The target was the gamma-butyrobetaine hydroxylase-like N-terminal domain-containing protein from Pirellula sp. SH-Sr6A.

Target sequence: MMHRPKSLKLSPRRSLEIEWDDGAVLDYPFRHLRDACPCATCKEKKRASDGKPANPLAILAPSETVPLSVAEVRPVGNYAYNIGFSDGHSSGLFTIEYLRQIGKPMPPP

Starting minibinder: DPDLLIFFLVDADNNKDAIKKALDEFNEELEDGRDPFPLEGVHDDDDHFSYWARDKDGSSRVYFEVEREEDGDDLQYWIRAEYEDDN

Predicted starting complex, target first:
């Protein structure tokens, strides 16, 4: 049975909290969502850097020095959400199934 | 930047029902001791509209941006809820 979100809340912990229709509440730190973005560009960046030591010519992007936030959340059909990030990245299409898979337990109070 | 930002996904019979469900859920997110926001009138012919309310003192407000879509026989609502405490 596939569970569906009931609400998505931006928390003070710089995370998205999703309450699911089965009563589960999962935590999605903004950096976790950004790192897990499934779009083709993000997959390409992960493949290029995966398993490699630091590149001596690596260039630190300006957005890596500024706290990341989620600027927009919009449904796409009944199967996914488009999540826009404050670094200008908005091509991420997170399926409901994928969001359930990558969610983290809520931190203790 | 609102003090609280929540997106609600609501299956409902009509716009008023959707707002009532979202407001009930939103009032549960308020800190203990805060007065719940009352249900105001809803003019509900549109599939995209705004709803807002103030608490009794007028010191805080809630704003909903509402989009309704038909999914077969059902109405589904996407509600962006923003809360601001003026204090």
């Amino acid at each position: 049975m596939m569970h569906r979100p009931k609400s998505l809340k931006l928390s003070p912990r710089r995370s998205l909290e999703i309450e699911w229709d089965d009563g589960a509440v999962l935590d999605y730190p903004f950096r976790h969502l950004r790192d897990a973005c499934p779009c083709a560009t993000c997959k390409e960046k992960k493949r290029a850097s995966d398993g490699k030591p630091a590149n001596p010519l690596a260039i630190l992007a300006p957005s890596e020095t500024v706290p990341l936030s989620v600027a927009e959340v919009r449904p796409v059909g009944n199967y996914a959400y488009n999540i826009g990030f404050s670094d200008g990245h908005s091509s991420g299409l997170f399926t409901i199934e994928y969001l359930r898979q990558i969610g983290k337990p809520m931190p203790p109070p | 930047d609102p003090d609280l930002l929540i997106f609600f996904l609501v299956d409902a019979d009509n716009n008023k029902d959707a707002i009532k469900k979202a407001l009930d859920e939103f009032n549960e997110e308020l800190e203990d001791g805060r007065d719940p926001f009352p249900l105001e009138g809803v003019h509900d012919d549109d599939d995209h509209f705004s709803y807002w309310a103030r608490d009794k003192d007028g010191s805080s407000r809630v704003y909903f941006e509402v989009e309704r879509e038909e999914d077969g026989d059902d109405l589904q609502y996407w509600i962006r809820a923003e809360y601001e405490d003026d204090n």

All structures and binding changes here were computed predictions, not laboratory measurements.

Round one was E29A, in the binder's first helix, where Glu29 formed a salt bridge with target Lys9. The swap was predicted to destabilize the complex, so the starting design remained the running best. No reliable pose emerged, but losing the charge pair was a plausible cause.

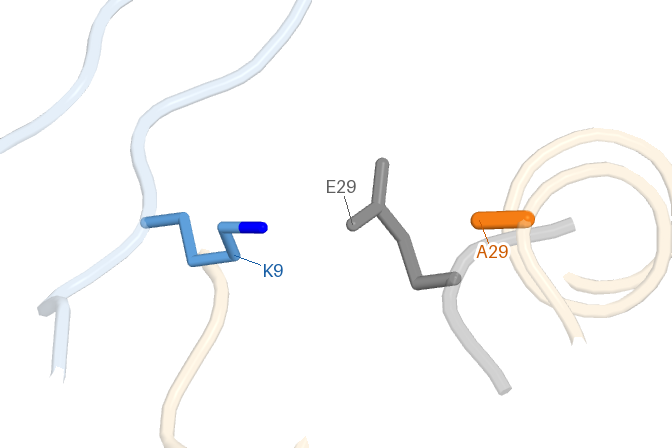
E29A beside target Lys9, with the old side chain gray, the new one orange and the target blue. Each close-up shows one of several predicted models, with close polar atoms joined by dashes; a bond that most other predictions lack is treated as absent in the text.

Round two combined L4W and W78L. Leu4, on the binder's first strand, lay against target Lys9, while Trp78, on its fourth, covered target Leu8, Val73, Arg74, Pro75 and Tyr81. The pair was a predicted loss, with no dependable pose. Leucine may have covered that largely hydrophobic patch poorly, though neither swap was tested alone.

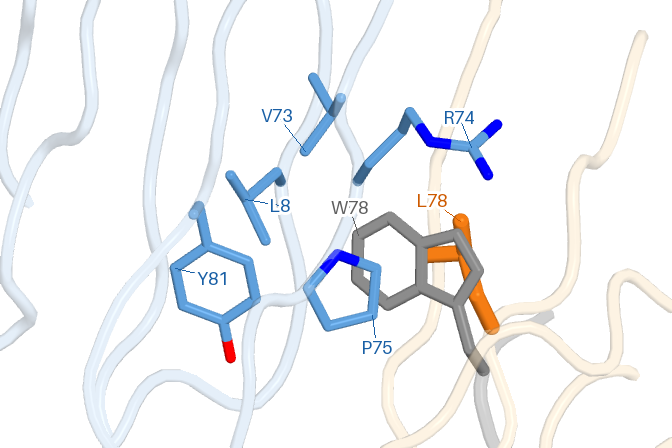
W78L with target Leu8, Val73, Arg74, Pro75 and Tyr81.

In round three came L5A. Binder Leu5 made a backbone hydrogen bond with target Leu10 and also packed against it. The swap was predicted to be severely damaging, and the binder's placement became uncertain. Alanine can make the same backbone bond, which pointed to the lost side-chain packing.

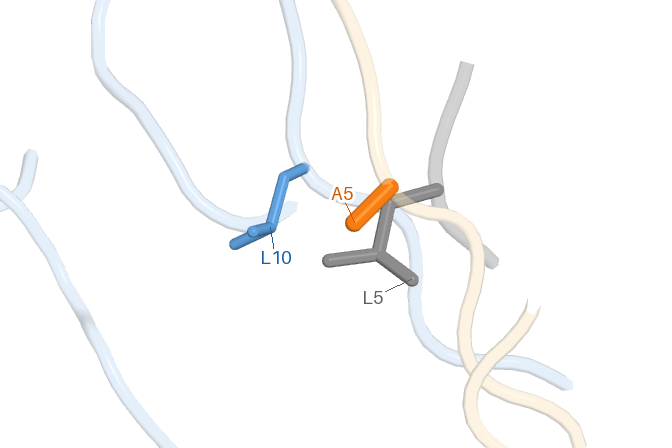
L5A next to target Leu10.

Round four paired F7K with E67M. Binder Phe7 bonded to the backbone of target Leu8 and rested on Leu8 and Val73, while Glu67, on the third strand, formed a salt bridge with target Arg74. A large predicted loss followed, without a trustworthy pose. Putting a charge among hydrophobic residues could have been costly, as could removing the salt bridge.

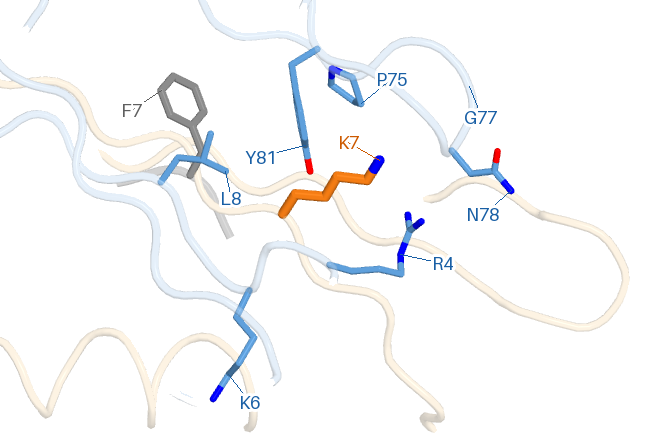
F7K laid onto the earlier pose, with target residues including Lys6, Leu8, Pro75 and Tyr81.

Round five tried F7W alone, changing the ring that sat on target Leu8 and Val73. This was predicted to stabilize the complex and became the running best. Trp7 kept those contacts and the backbone bond, and also reached target Leu10 and Glu72, so the larger ring probably filled the site better. Elsewhere, binder Trp78 gained a hydrogen bond to the backbone of target Val73, while binder Leu9 lost its backbone bond to target Lys6 and its packing on Tyr81.

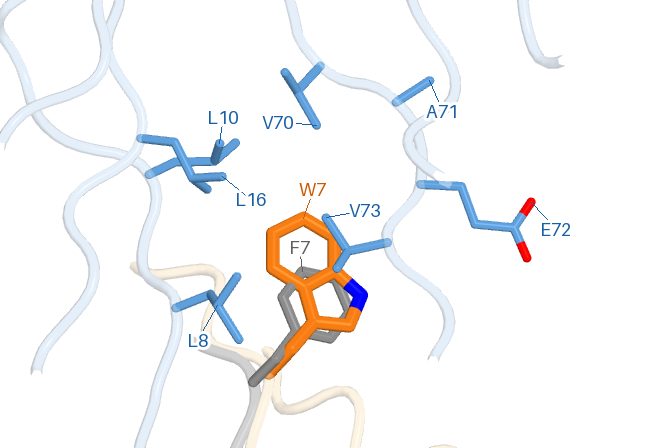
F7W among target residues including Leu8, Leu10, Glu72 and Val73.

Round six made L4Q and W7I. Binder Leu4 now only grazed target Lys9, whereas Trp7 spanned target Leu8, Leu10, Glu72 and Val73. Together the swaps were predicted to destabilize the complex greatly, and no clear pose formed. The lost ring seemed the likelier cause, although Gln4 could not be excluded.

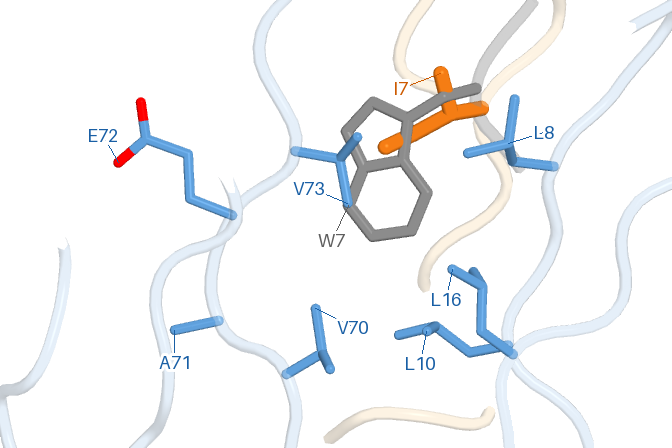
W7I with target residues including Leu8, Leu10, Glu72 and Val73.

Round seven brought F8W, L9W and W78I. Binder Phe8 lay on target Ser7, Leu9 brushed target Lys6, and Trp78 covered the patch around target Pro75 and Tyr81. The set was predicted to be highly damaging and gave no reliable pose. Crowding on the first strand or loss of the ring at 78 might have been responsible.

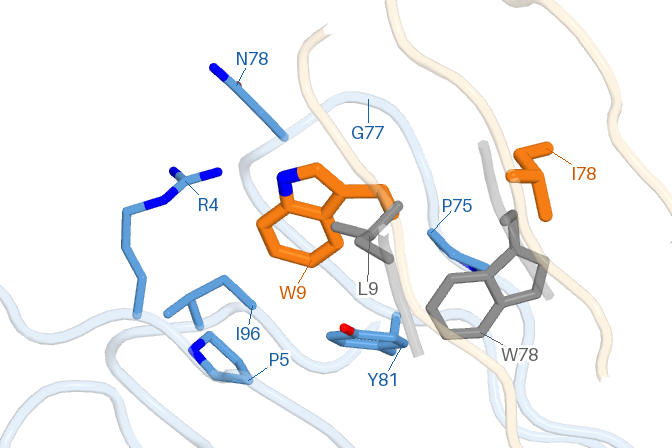
L9W and W78I with target residues including Pro5, Pro75 and Tyr81.

Round eight tested L5F, at the binder leucine that bonded and packed with target Leu10. The predicted loss was large, and the pose was again unresolved. Since alanine had also fared badly, this position appeared to need leucine's particular size and shape.

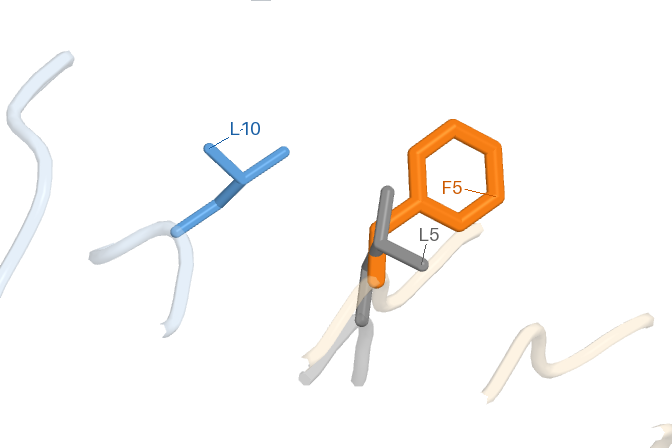
L5F beside target Leu10.

Round nine joined L9I and W78F. Binder Leu9 hardly met target Lys6, while Trp78 packed from target Leu8 across to Tyr81 and bonded to the Val73 backbone. The pair was predicted to be advantageous and was carried forward. Ile9 packed on target Pro5 and Lys6 and restored the backbone bond to Lys6, while Phe78 kept target Val73, Pro75 and Tyr81. Isoleucine favors strands and may have steadied the pairing, but the credit could not be divided.

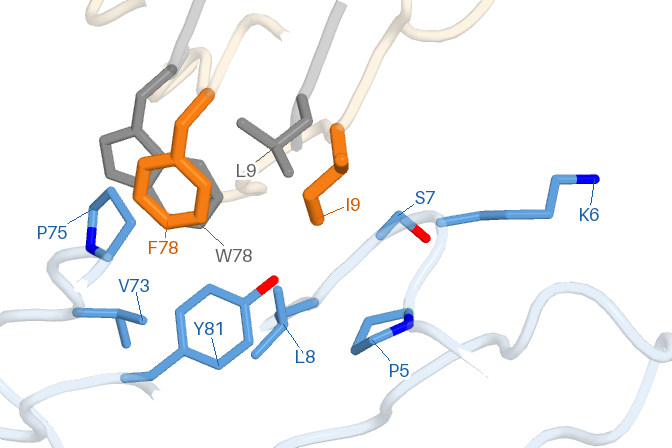
W78F and L9I with target residues including Pro5, Lys6, Val73, Pro75 and Tyr81.

Round ten combined F8Y and R80W. Binder Phe8 rested on target Ser7, and Arg80, on the fourth strand, no longer had a lasting partner. The result was a predicted loss. Tyr8 stayed on Ser7, and Trp80 made no stable contact. Binder Glu69 reached target Pro75, while binder Glu25 approached target Glu19, a possible repulsion that did not identify the responsible swap.

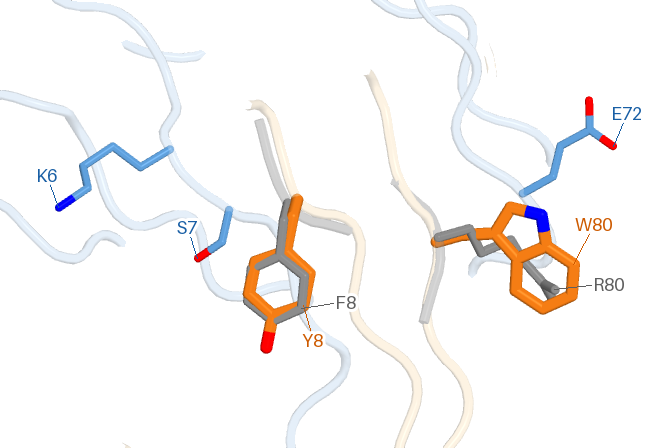
F8Y and R80W with target Lys6, Ser7 and Glu72.

Round eleven changed that same unpartnered arginine with R80K. The swap was predicted to be tolerated, with essentially no change, and was not kept. Lys80 also found no steady partner, and preserving the charge presumably disturbed little.

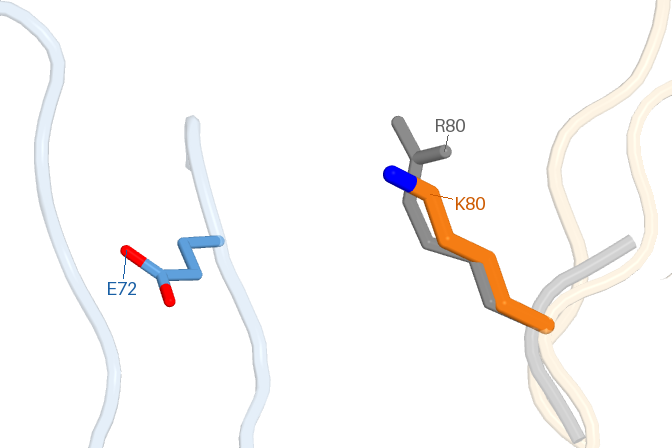
R80K near target Glu72.

Round twelve took F8Y by itself, adding a hydroxyl to the ring on target Ser7. It brought a predicted gain and became the running best. Tyr8 still packed on Ser7, while Leu75, in a binder loop, newly met target Gly77 and Asn78, so the benefit may have been indirect. This also implicated R80W in round ten's loss.

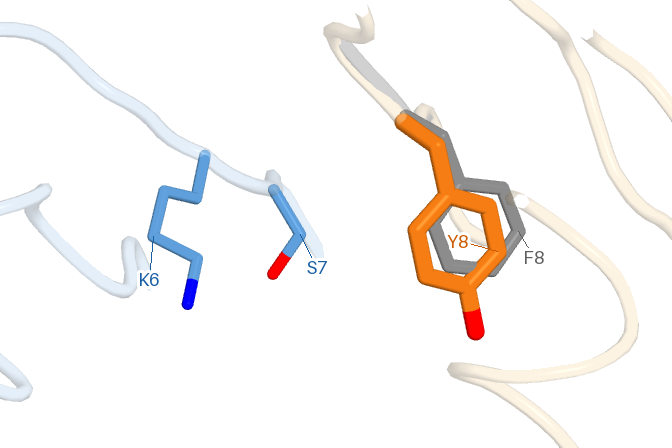
F8Y with target Lys6 and Ser7.

Round thirteen made L5P and F78A. Binder Leu5 paired with target Leu10, and Phe78 lay on target Val73, Pro75 and Tyr81. The combination was predicted to destabilize the complex strongly. The pose shifted, and although Pro5 still met Leu10, Ala78 no longer reached Tyr81. Binder Tyr8 left target Ser7, binder Arg68 lost target Pro75 and Gly77, and binder Leu4 settled on target Leu10, Ser11 and Pro12. Proline distorts strands and alanine offers little surface, so either could have contributed.

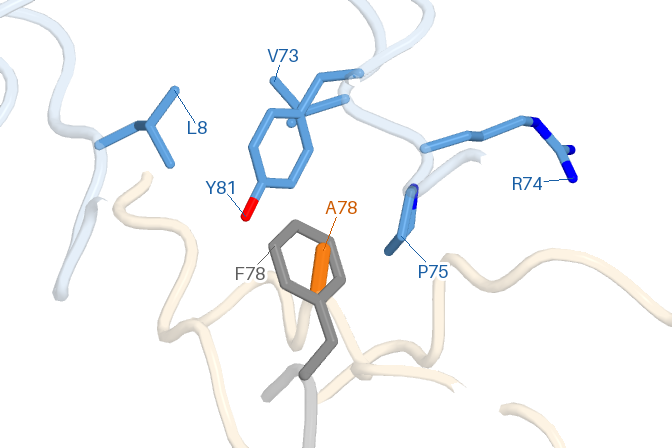
F78A with target Leu8, Val73, Arg74, Pro75 and Tyr81.

Round fourteen introduced N27R in the binder's first helix, V66A in its third strand and D71G in a loop. None of the old residues touched the target steadily. The trio was predicted to be damaging. The new residues made no steady contacts either, but binder Arg68 lost its packing on target Pro75 and its bond to the Gly77 backbone. Regained salt bridges, from binder Glu29 and Glu67 to target Lys9 and Arg74 respectively, apparently did not compensate.

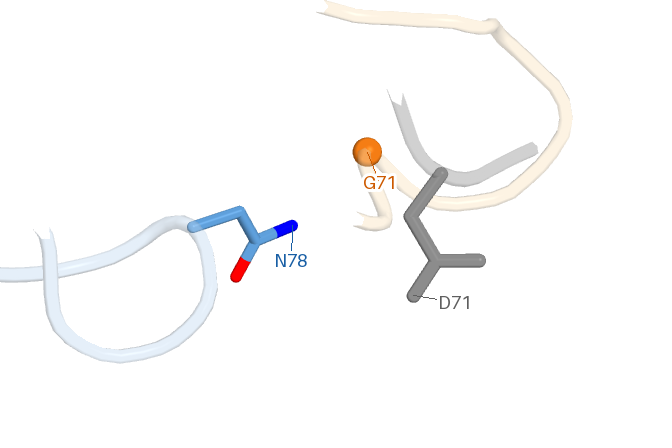
D71G, with the old binder laid onto the new pose, near target Asn78.

Round fifteen was P2G, at a binder loop residue with no consistent target contact. It gave a predicted loss. Gly2 was equally unengaged, and the contacts offered no explanation.

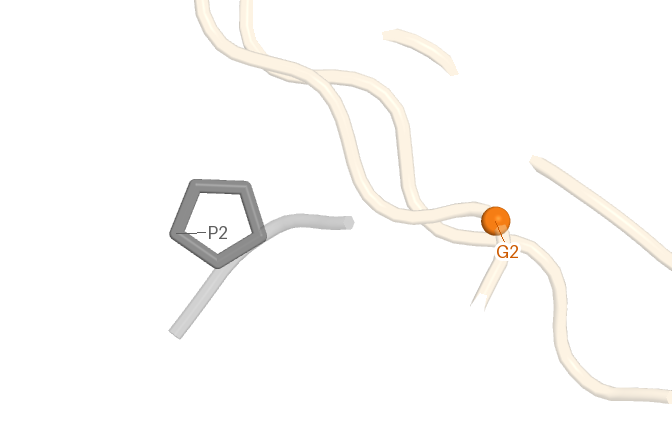
P2G, with the old binder laid onto the new pose and no target residue close enough to draw.

Round sixteen isolated D71G, again at the loop aspartate without a target partner. This was predicted to destabilize the complex. Binder Trp7 gained a bond to the backbone of target Val73, but binder Arg68 lost its bond to target Gly77, and binder Leu75 left Gly77 and Asn78. Glycine may have loosened the loop between those binder residues, which would also fit round fourteen.

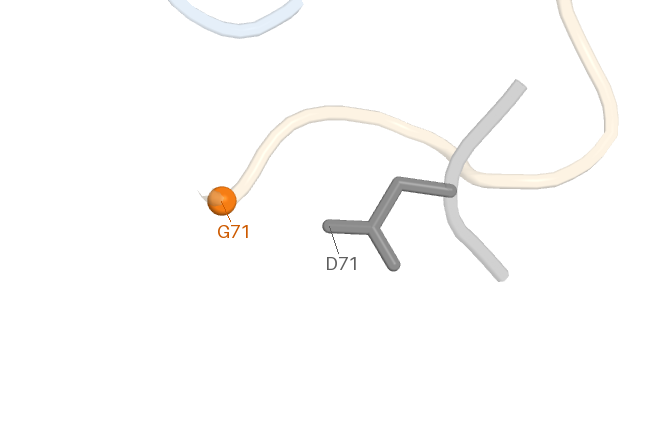
D71G, with the old binder laid onto the new pose and no target residue within drawing range.

Round seventeen made D46P, E70K and D86L, all at binder loop positions lacking steady target contacts. The set was predicted to be advantageous and became the running best. The replacements had no steady contacts either, so the interface did not explain the gain. Reduced negative charge or altered loop shape might have helped.

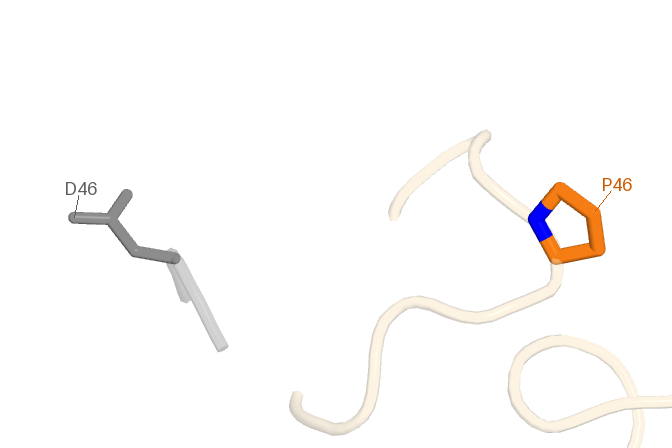
D46P, with the old binder laid onto the new pose and no target residue near enough to show.

That design was the overall best, carrying F7W, F8Y, L9I, D46P, E70K, W78F and D86L. Its interface was modelled confidently, with a large predicted gain over the start.

Final sequence: DPDLLIWYIVDADNNKDAIKKALDEFNEELEDGRDPFPLEGVHDDPDHFSYWARDKDGSSRVYFEVEREKDGDDLQYFIRAEYEDLN

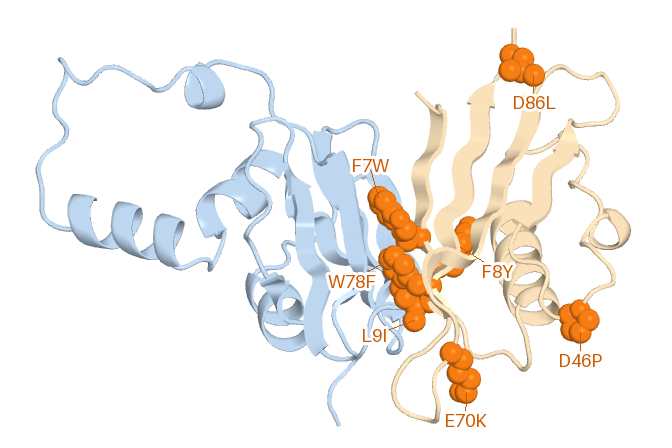
The final complex, with the target pale blue, the binder pale orange and side chains that differ from the start as orange spheres.

The predictions favored a binder strand paired with the target's, with backbone bonds from binder positions 5, 7 and 9 to target Leu10, Leu8 and Lys6. They favored leucine at 5 and tryptophan at 7, over the hydrophobic surface of target Leu8, Leu10 and Val73, with Ile6 against target Lys9 and Tyr8 against target Ser7. Isoleucine at 9 and phenylalanine at 78, the latter on target Pro75 and Tyr81, were favored as a pair. Binder Arg68 and Leu75 extended the interface to the target loop at Gly77.

The predictions argued against alanine or phenylalanine at 5, alanine at 29, glycine at 2 or 71, and tryptophan at 80. Designs without an aromatic ring at 7 or 78 also did worse, though always with other swaps present. Overall, the predictions favored strand pairing and well-fitted hydrophobic side chains, and the best design kept none of the starting salt bridges.